# A minibinder on the surface loops of a RidA protein

The surface our binder covered was a patch of loops on a bacterial RidA family protein. It offered hydrophobic side chains, exposed backbone and a few charges.

Here is the target: MSDDIQRYPSSLPFPFSRAVRAGGFLFLSGQVPMSPSGEVVRGDIQTQTEAVMARIGETLESCGARFDQLVKVTVWLSDMAHFAGFNEVYQRHVQGALPVRSTVTAGLALGVDVEVEVQAWVGEG

And here is the starting minibinder, 65 residues long: GPLPPNAELYLRWLLYQLERAEGPADARRVIDRFFGDPDYLKAFNITPEDIREIRAILRRMGVLQ

Computed backbone of the complex, before any changes:
């Protein structure tokens, strides 16, 4: 039972894990544009998306996973005008192993323009 | 004294960043942002009373004068 859930703690002082592994899947917490020191990254959508994808990549790596294992991505944008700029950066990171994706608009905390949540298939260890 | 949960998380985030600050000038910049950035304050629903309480805590810790 307990072997079926592995929790990867966050380095940030917030009440959530950075990732949880269960049932052959890895679930990451949603990422906003944030530097390694925990500061919000401001700028155009490309700059913010680079920061988000970098954090996702670091978390995947720390959990023994890769971008080509992503199966599902959820994207929140502050305005759909950001769609093309987001995709420009996003596709460089996921390349030919495209996950399913939902992209919607939402009001986002901290004045950011993007948040991304991902799930990966990590299978039998 | 007890802070509301949102303000407690805000203080924890501020202290996290202060721990990583590189010198007194960087620490001052972090503090000024946390008390002055409207997006930060709004995201955590930080009130002027919360700011006063947090400042009092920082003074007791020797972080502010």
């Amino acid at each position: 039972m307990s072997d079926d859930i592995q929790r990867y703690p966050s380095s940030l002082p917030f009440p959530f894990s950075r990732a949880v592994r269960a049932g052959g899947f890895l679930f990451l917490s949603g990422q906003v544009p944030m530097s390694p020191s925990g500061e919000v990254v401001r700028g155009d959508i490309q700059t913010q998306t680079e920061a988000v994808m970098a954090r996702i990549g670091e978390t995947l790596e720390s959990c023994g996973a890769r971008f080509d294992q992503l199966v599902k991505v959820t994207v929140w944008l502050s305005d759909m005008a950001h769609f093309a700029g987001f995709n420009e950066v996003y596709q460089r990171h996921v390349q030919g192993a495209l996950p399913v994706r939902s992209t919607v608009t939402a009001g986002l905390a901290l004045g950011v323009d993007v948040e991304v949540e991902v799930q990966a298939w990590v299978g039998e260890g | 004294g007890p802070l509301p949960p949102n303000a407690e998380l805000y203080l924890r985030w501020l202290l996290y960043q202060l721990e990583r600050a590189e010198g007194p000038a960087d620490a001052r910049r972090v503090i000024d942002r946390f008390f002055g950035d409207p997006d930060y304050l709004k995201a955590f629903n930080i009130t002027p009373e919360d700011i006063r309480e947090i400042r009092a805590i920082l003074r007791r810790m020797g972080v502010l004068q």

All structures and effects on binding were computed estimates, and none was tested experimentally.

At the start, binder helix 1 lay against the target loops carrying Phe14 and Gly38. Helix 2 faced target Glu39, and helix 3 covered target Leu110. Each round was built on, and compared with, the best design so far, which I'll call the reference.

## The surface around target Leu110

We began with W13L in the binder, which was expected to lower affinity for the target. Binder Trp13 had rested against target Phe14 and Leu110 and hydrogen-bonded to the backbone of target Gly38. Leucine is smaller and has no side-chain donor, a plausible handicap, but this variant could not be placed reliably.

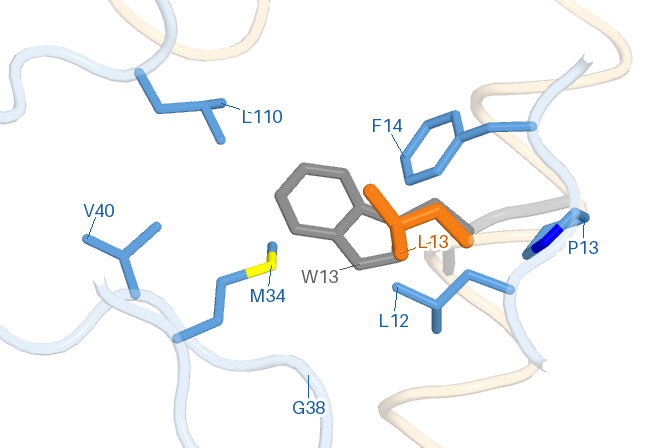
W13L, with the old side chain gray, the new one orange, and target residues, including Phe14, Gly38 and Leu110, blue. Each close-up shows one of several predicted models, with close polar atoms joined by dashes; the text follows the consensus of the predictions, so the two can differ.

Next came the D39Y variant, predicted to bind about as strongly as the reference. On helix 3, tyrosine touched target Leu110 and Gly111 just as aspartate had. Elsewhere, binder Arg33 gained a hydrogen bond to the target Val40 backbone, while binder Leu9 and Tyr16 lost contact with target Pro15 and Pro13, respectively. Those changes may have offset each other, and Asp39 stayed.

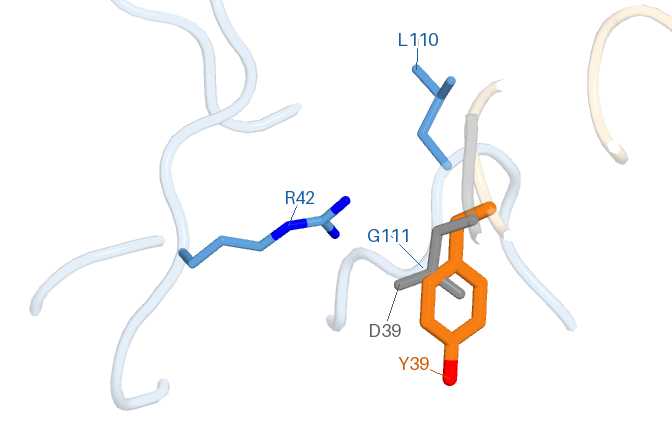
D39Y beside target Arg42, Leu110 and Gly111.

Now consider D39Q. Relative to the reference, predicted affinity fell sharply, and no dependable bound arrangement emerged. Losing aspartate's charge cannot be the whole reason, since tyrosine was neutral too. The contacts left this result unexplained.

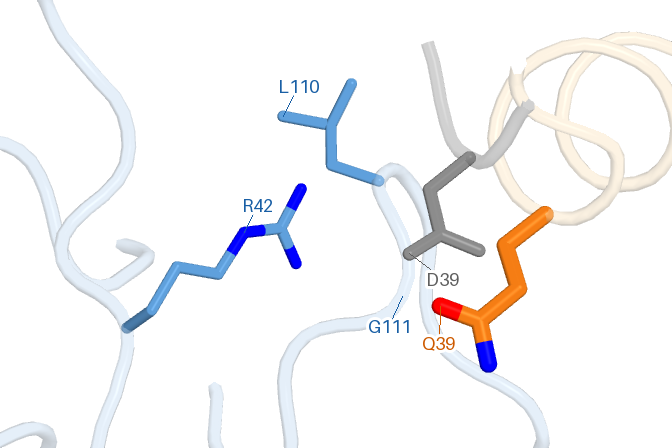
D39Q with target Arg42, Leu110 and Gly111.

The substitution W13Q was expected to weaken binding greatly. Glutamine can donate a hydrogen bond, but it lacks the broad ring that had met target Phe14 and Leu110. The variant's position on the target was uncertain, so I can only infer that a donor alone was insufficient.

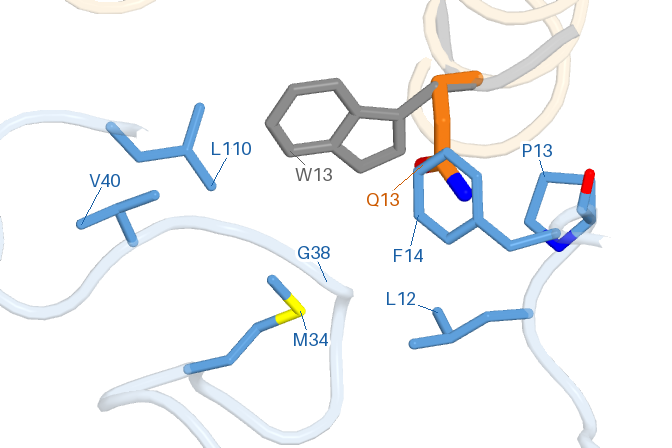
W13Q laid onto the earlier design's pose, near target Phe14, Gly38 and Leu110.

## Helix 1 and the loop carrying target Pro13

When the L9M variant was assessed, its modelled binding was stronger than the reference's. Binder Leu9 had touched target Pro15, and methionine reached both Pro15 and Phe14. Its longer, flexible side chain probably followed this hydrophobic stretch more closely. This variant became the reference.

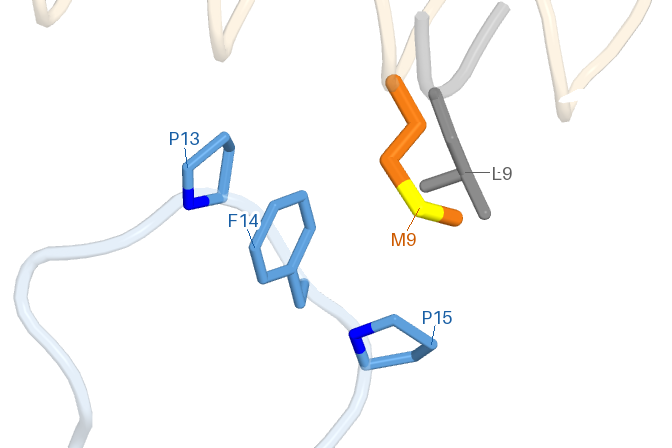
L9M beside target Pro13, Phe14 and Pro15.

Take W13S and R33Q together. Predicted affinity dropped steeply, and the binder had no trustworthy placement. In the reference, Trp13 sat among target Phe14, Met34, Val40 and Leu110 while bonding to Gly38. Arg33, on binder helix 2, formed a salt bridge with target Glu39 and a hydrogen bond to the Val40 backbone, although it lay near the target's positive Arg42. Either substitution could have done the damage.

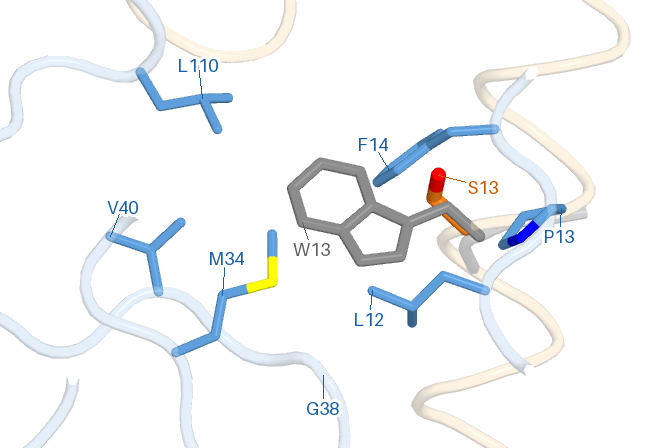
W13S laid onto the earlier design's pose, among target Phe14, Met34, Val40 and Leu110.

R12L in the binder was expected to raise affinity. Both arginine and leucine leaned on target Pro13. A nonpolar side chain is a reasonable partner for a proline ring, but no new contact appeared to account for the gain. Leu12 joined Met9 in the reference.

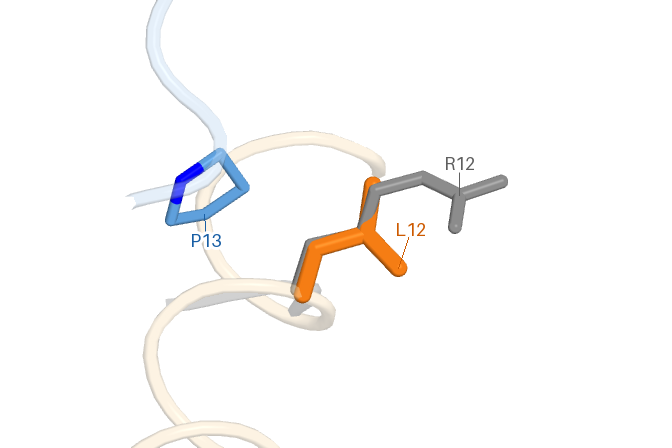
R12L against target Pro13.

## Around target Gly38 and Phe14

The next round paired Q17N with F44W, and the variant was predicted to bind far less strongly than the reference. Binder Gln17 had touched target Gly38 and Glu39 and hydrogen-bonded to the Gly38 backbone, while binder Phe44 had met target Phe14. One side chain became shorter and the other bulkier. Their effects could not be separated here, and the bound structure was too uncertain to interpret.

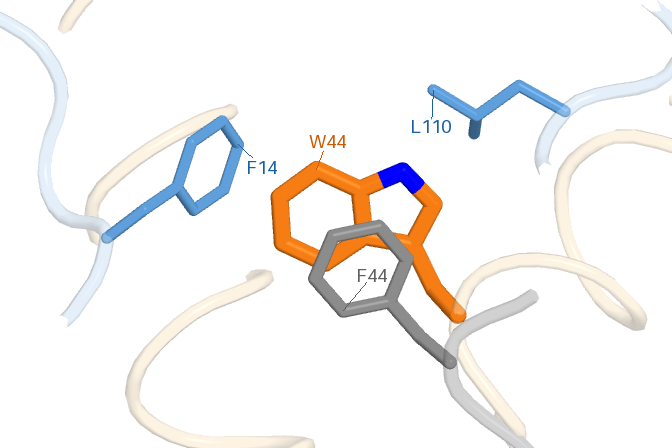
F44W laid onto the earlier design's pose, beside target Phe14 and Leu110.

Consider Q17V with V30I. Predicted affinity rose relative to the reference. Binder Val17 still lay against target Gly38 and Glu39, though without glutamine's hydrogen bond, and binder Tyr16 lost its contact with Gly38. Position 30, on helix 2, only grazed target Glu39 before and after. The contacts offered no clear explanation, and neither substitution could take the credit alone. Both were carried forward.

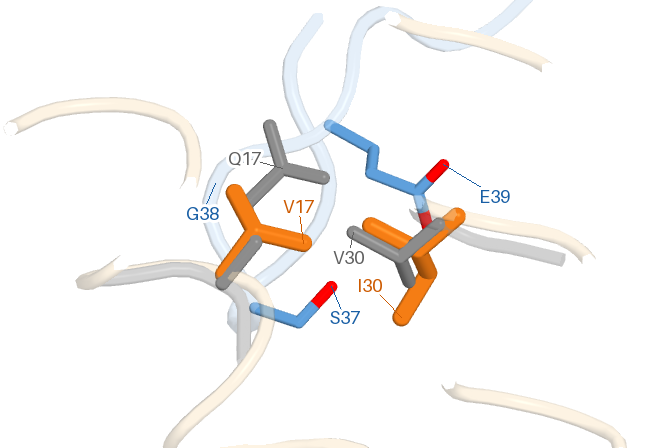
Q17V and V30I near target Ser37, Gly38 and Glu39.

V17S was then expected to lower affinity. Serine gave up valine's packing against target Gly38 and Glu39 for a hydrogen bond to the target Ser37 backbone, and binder Tyr16 touched Gly38 again. I would infer that nonpolar coverage of this loop was worth more than the new bond, which had to compete with water. Val17 remained.

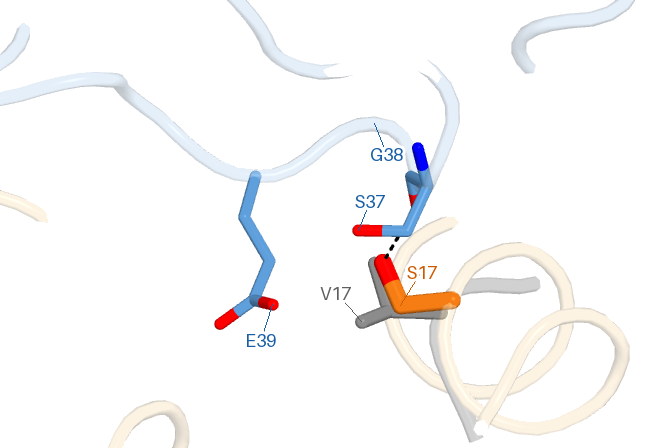
V17S beside target Ser37, Gly38 and Glu39.

For the W13F variant, computed binding was much weaker than the reference's. Phenylalanine kept contact with target Phe14 and touched target Leu12, but lost Met34, Val40, Leu110 and the hydrogen bond to Gly38. Being aromatic was apparently not enough. Tryptophan's larger ring system and its NH group seemed to let one residue engage three target loops at once.

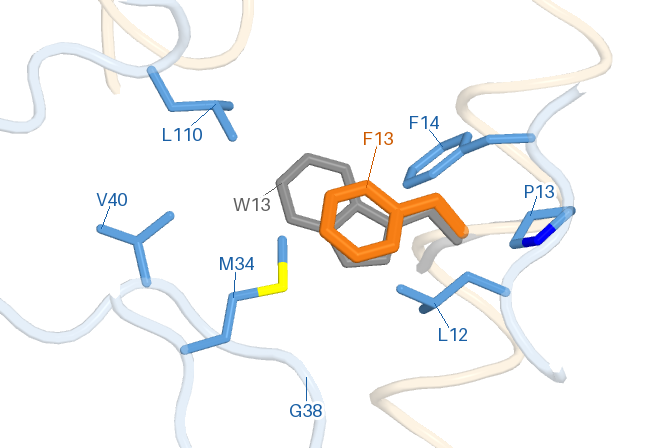
W13F among target Leu12, Phe14, Met34, Gly38, Val40 and Leu110.

Now take F44W by itself. Predicted affinity was lower than the reference's. Tryptophan on helix 3 preserved phenylalanine's contact with target Phe14 and added one with Leu110, so lost contacts could not explain the decline. The larger ring may have fitted less comfortably, and Phe44 was kept.

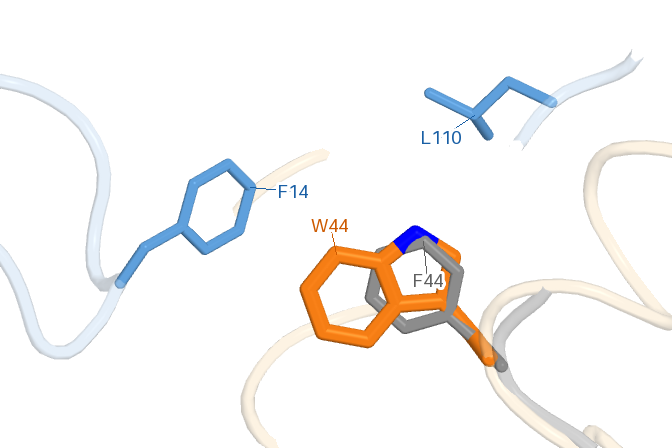
F44W with target Phe14 and Leu110.

## From target Pro13 across to Glu39 and Leu110

L12R, which restored the binder's original arginine, was expected to leave affinity essentially intact. Either side chain rested on target Pro13. Leucine's earlier advantage did not reappear in this background, which now included Val17 and Ile30, and the contacts did not say why. The reference kept leucine.

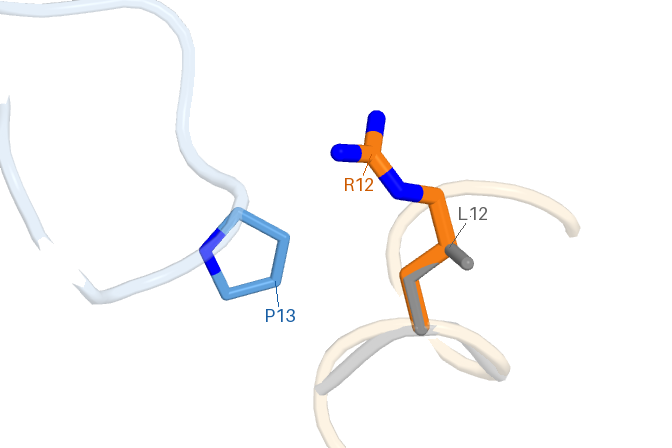
L12R next to target Pro13.

The L12M variant was modelled as binding about as strongly as the reference. Methionine took over the same contact with target Pro13. All three residues tried here have a run of nonpolar carbons, which may have been all the proline needed. Binder Leu12 again stayed.

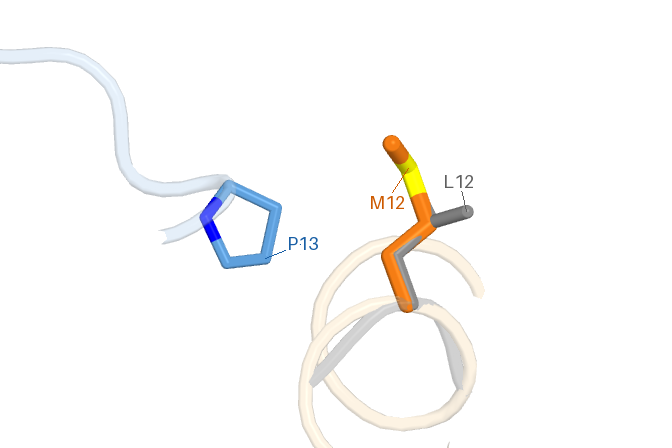
L12M against target Pro13.

Consider R33P, in helix 2. Predicted affinity was greatly reduced. Arginine's salt bridge to target Glu39 and hydrogen bond to the Val40 backbone disappeared, and proline made no lasting contact. The binder also shifted, its Asp39 losing a salt bridge to target Arg42 and its Tyr40 a hydrogen bond to the target Val40 backbone. Proline lacks the backbone NH that a helix uses, so distortion may have compounded the loss of arginine.

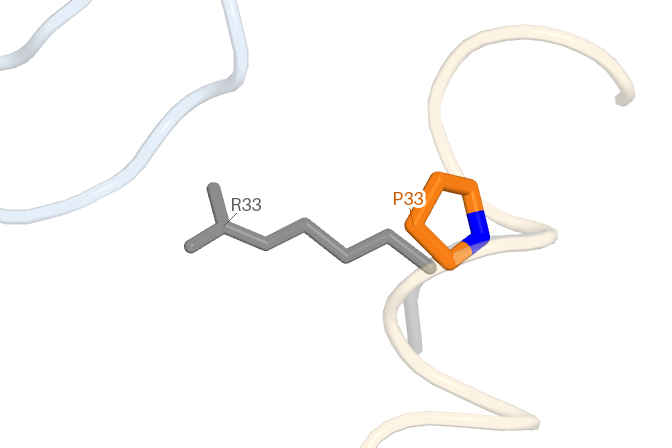
R33P, with the old binder laid onto the new pose and no target residue near enough to draw.

A43V in the binder was expected to leave affinity about unchanged. Alanine on helix 3 had touched target Leu110, and valine reached Ala109 as well. There seemed to be room for two more methyl groups but little reward for them, and Ala43 was retained.

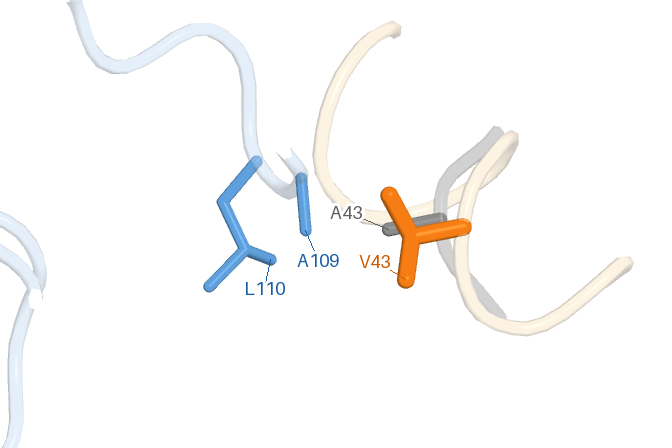
A43V beside target Ala109 and Leu110.

The W13R variant was predicted to bind far more weakly than the reference, and it could not be positioned with any certainty. Tryptophan had bonded to target Gly38 while nestled among Phe14, Met34, Val40 and Leu110. Arginine is long and can donate hydrogen bonds, but burying its charge among those hydrophobic residues would probably be costly.

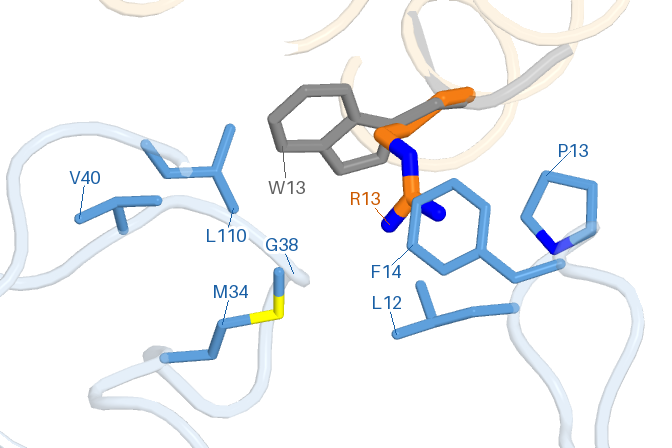
W13R laid onto the earlier design's pose, among target Phe14, Met34, Gly38, Val40 and Leu110.

## The interface as a whole

The best design carried L9M, R12L, Q17V and V30I, and its predicted binding was far better than that of the starting design.

Its sequence was: GPLPPNAEMYLLWLLYVLERAEGPADARRIIDRFFGDPDYLKAFNITPEDIREIRAILRRMGVLQ

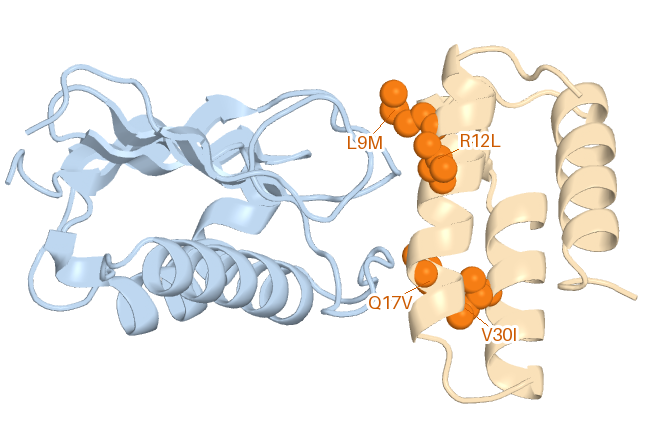
The whole final complex, with the target pale blue, the binder pale orange, and side chains that differ from the start as orange spheres.

So what did this target want from a binder? Above all, the predictions favored tryptophan at binder position 13, spanning the hydrophobic residues of three loops and bonding to the target Gly38 backbone. Around it they favored nonpolar side chains: methionine at 9 against target Phe14 and Pro15, valine over serine at 17 against target Gly38 and Glu39, and phenylalanine at 44 against target Phe14. Binder positions 12 and 43 were more permissive, and Ile30 was never assessed alone.

The modelled interface also had a polar side. Binder Arg29 and Arg33 paired with target Glu39, binder Asp37 and Asp39 paired with target Arg42, and binder Tyr40 bonded to the target Val40 backbone. Of these binder positions, only 33 and 39 were varied, and 39 accepted tyrosine.

The predictions argued against replacing Trp13 with anything smaller or charged, and against proline at 33, glutamine at 39 and tryptophan at 44. They favored keeping the tryptophan and its polar neighbours in place, with well-fitting nonpolar side chains covering the nearby loops.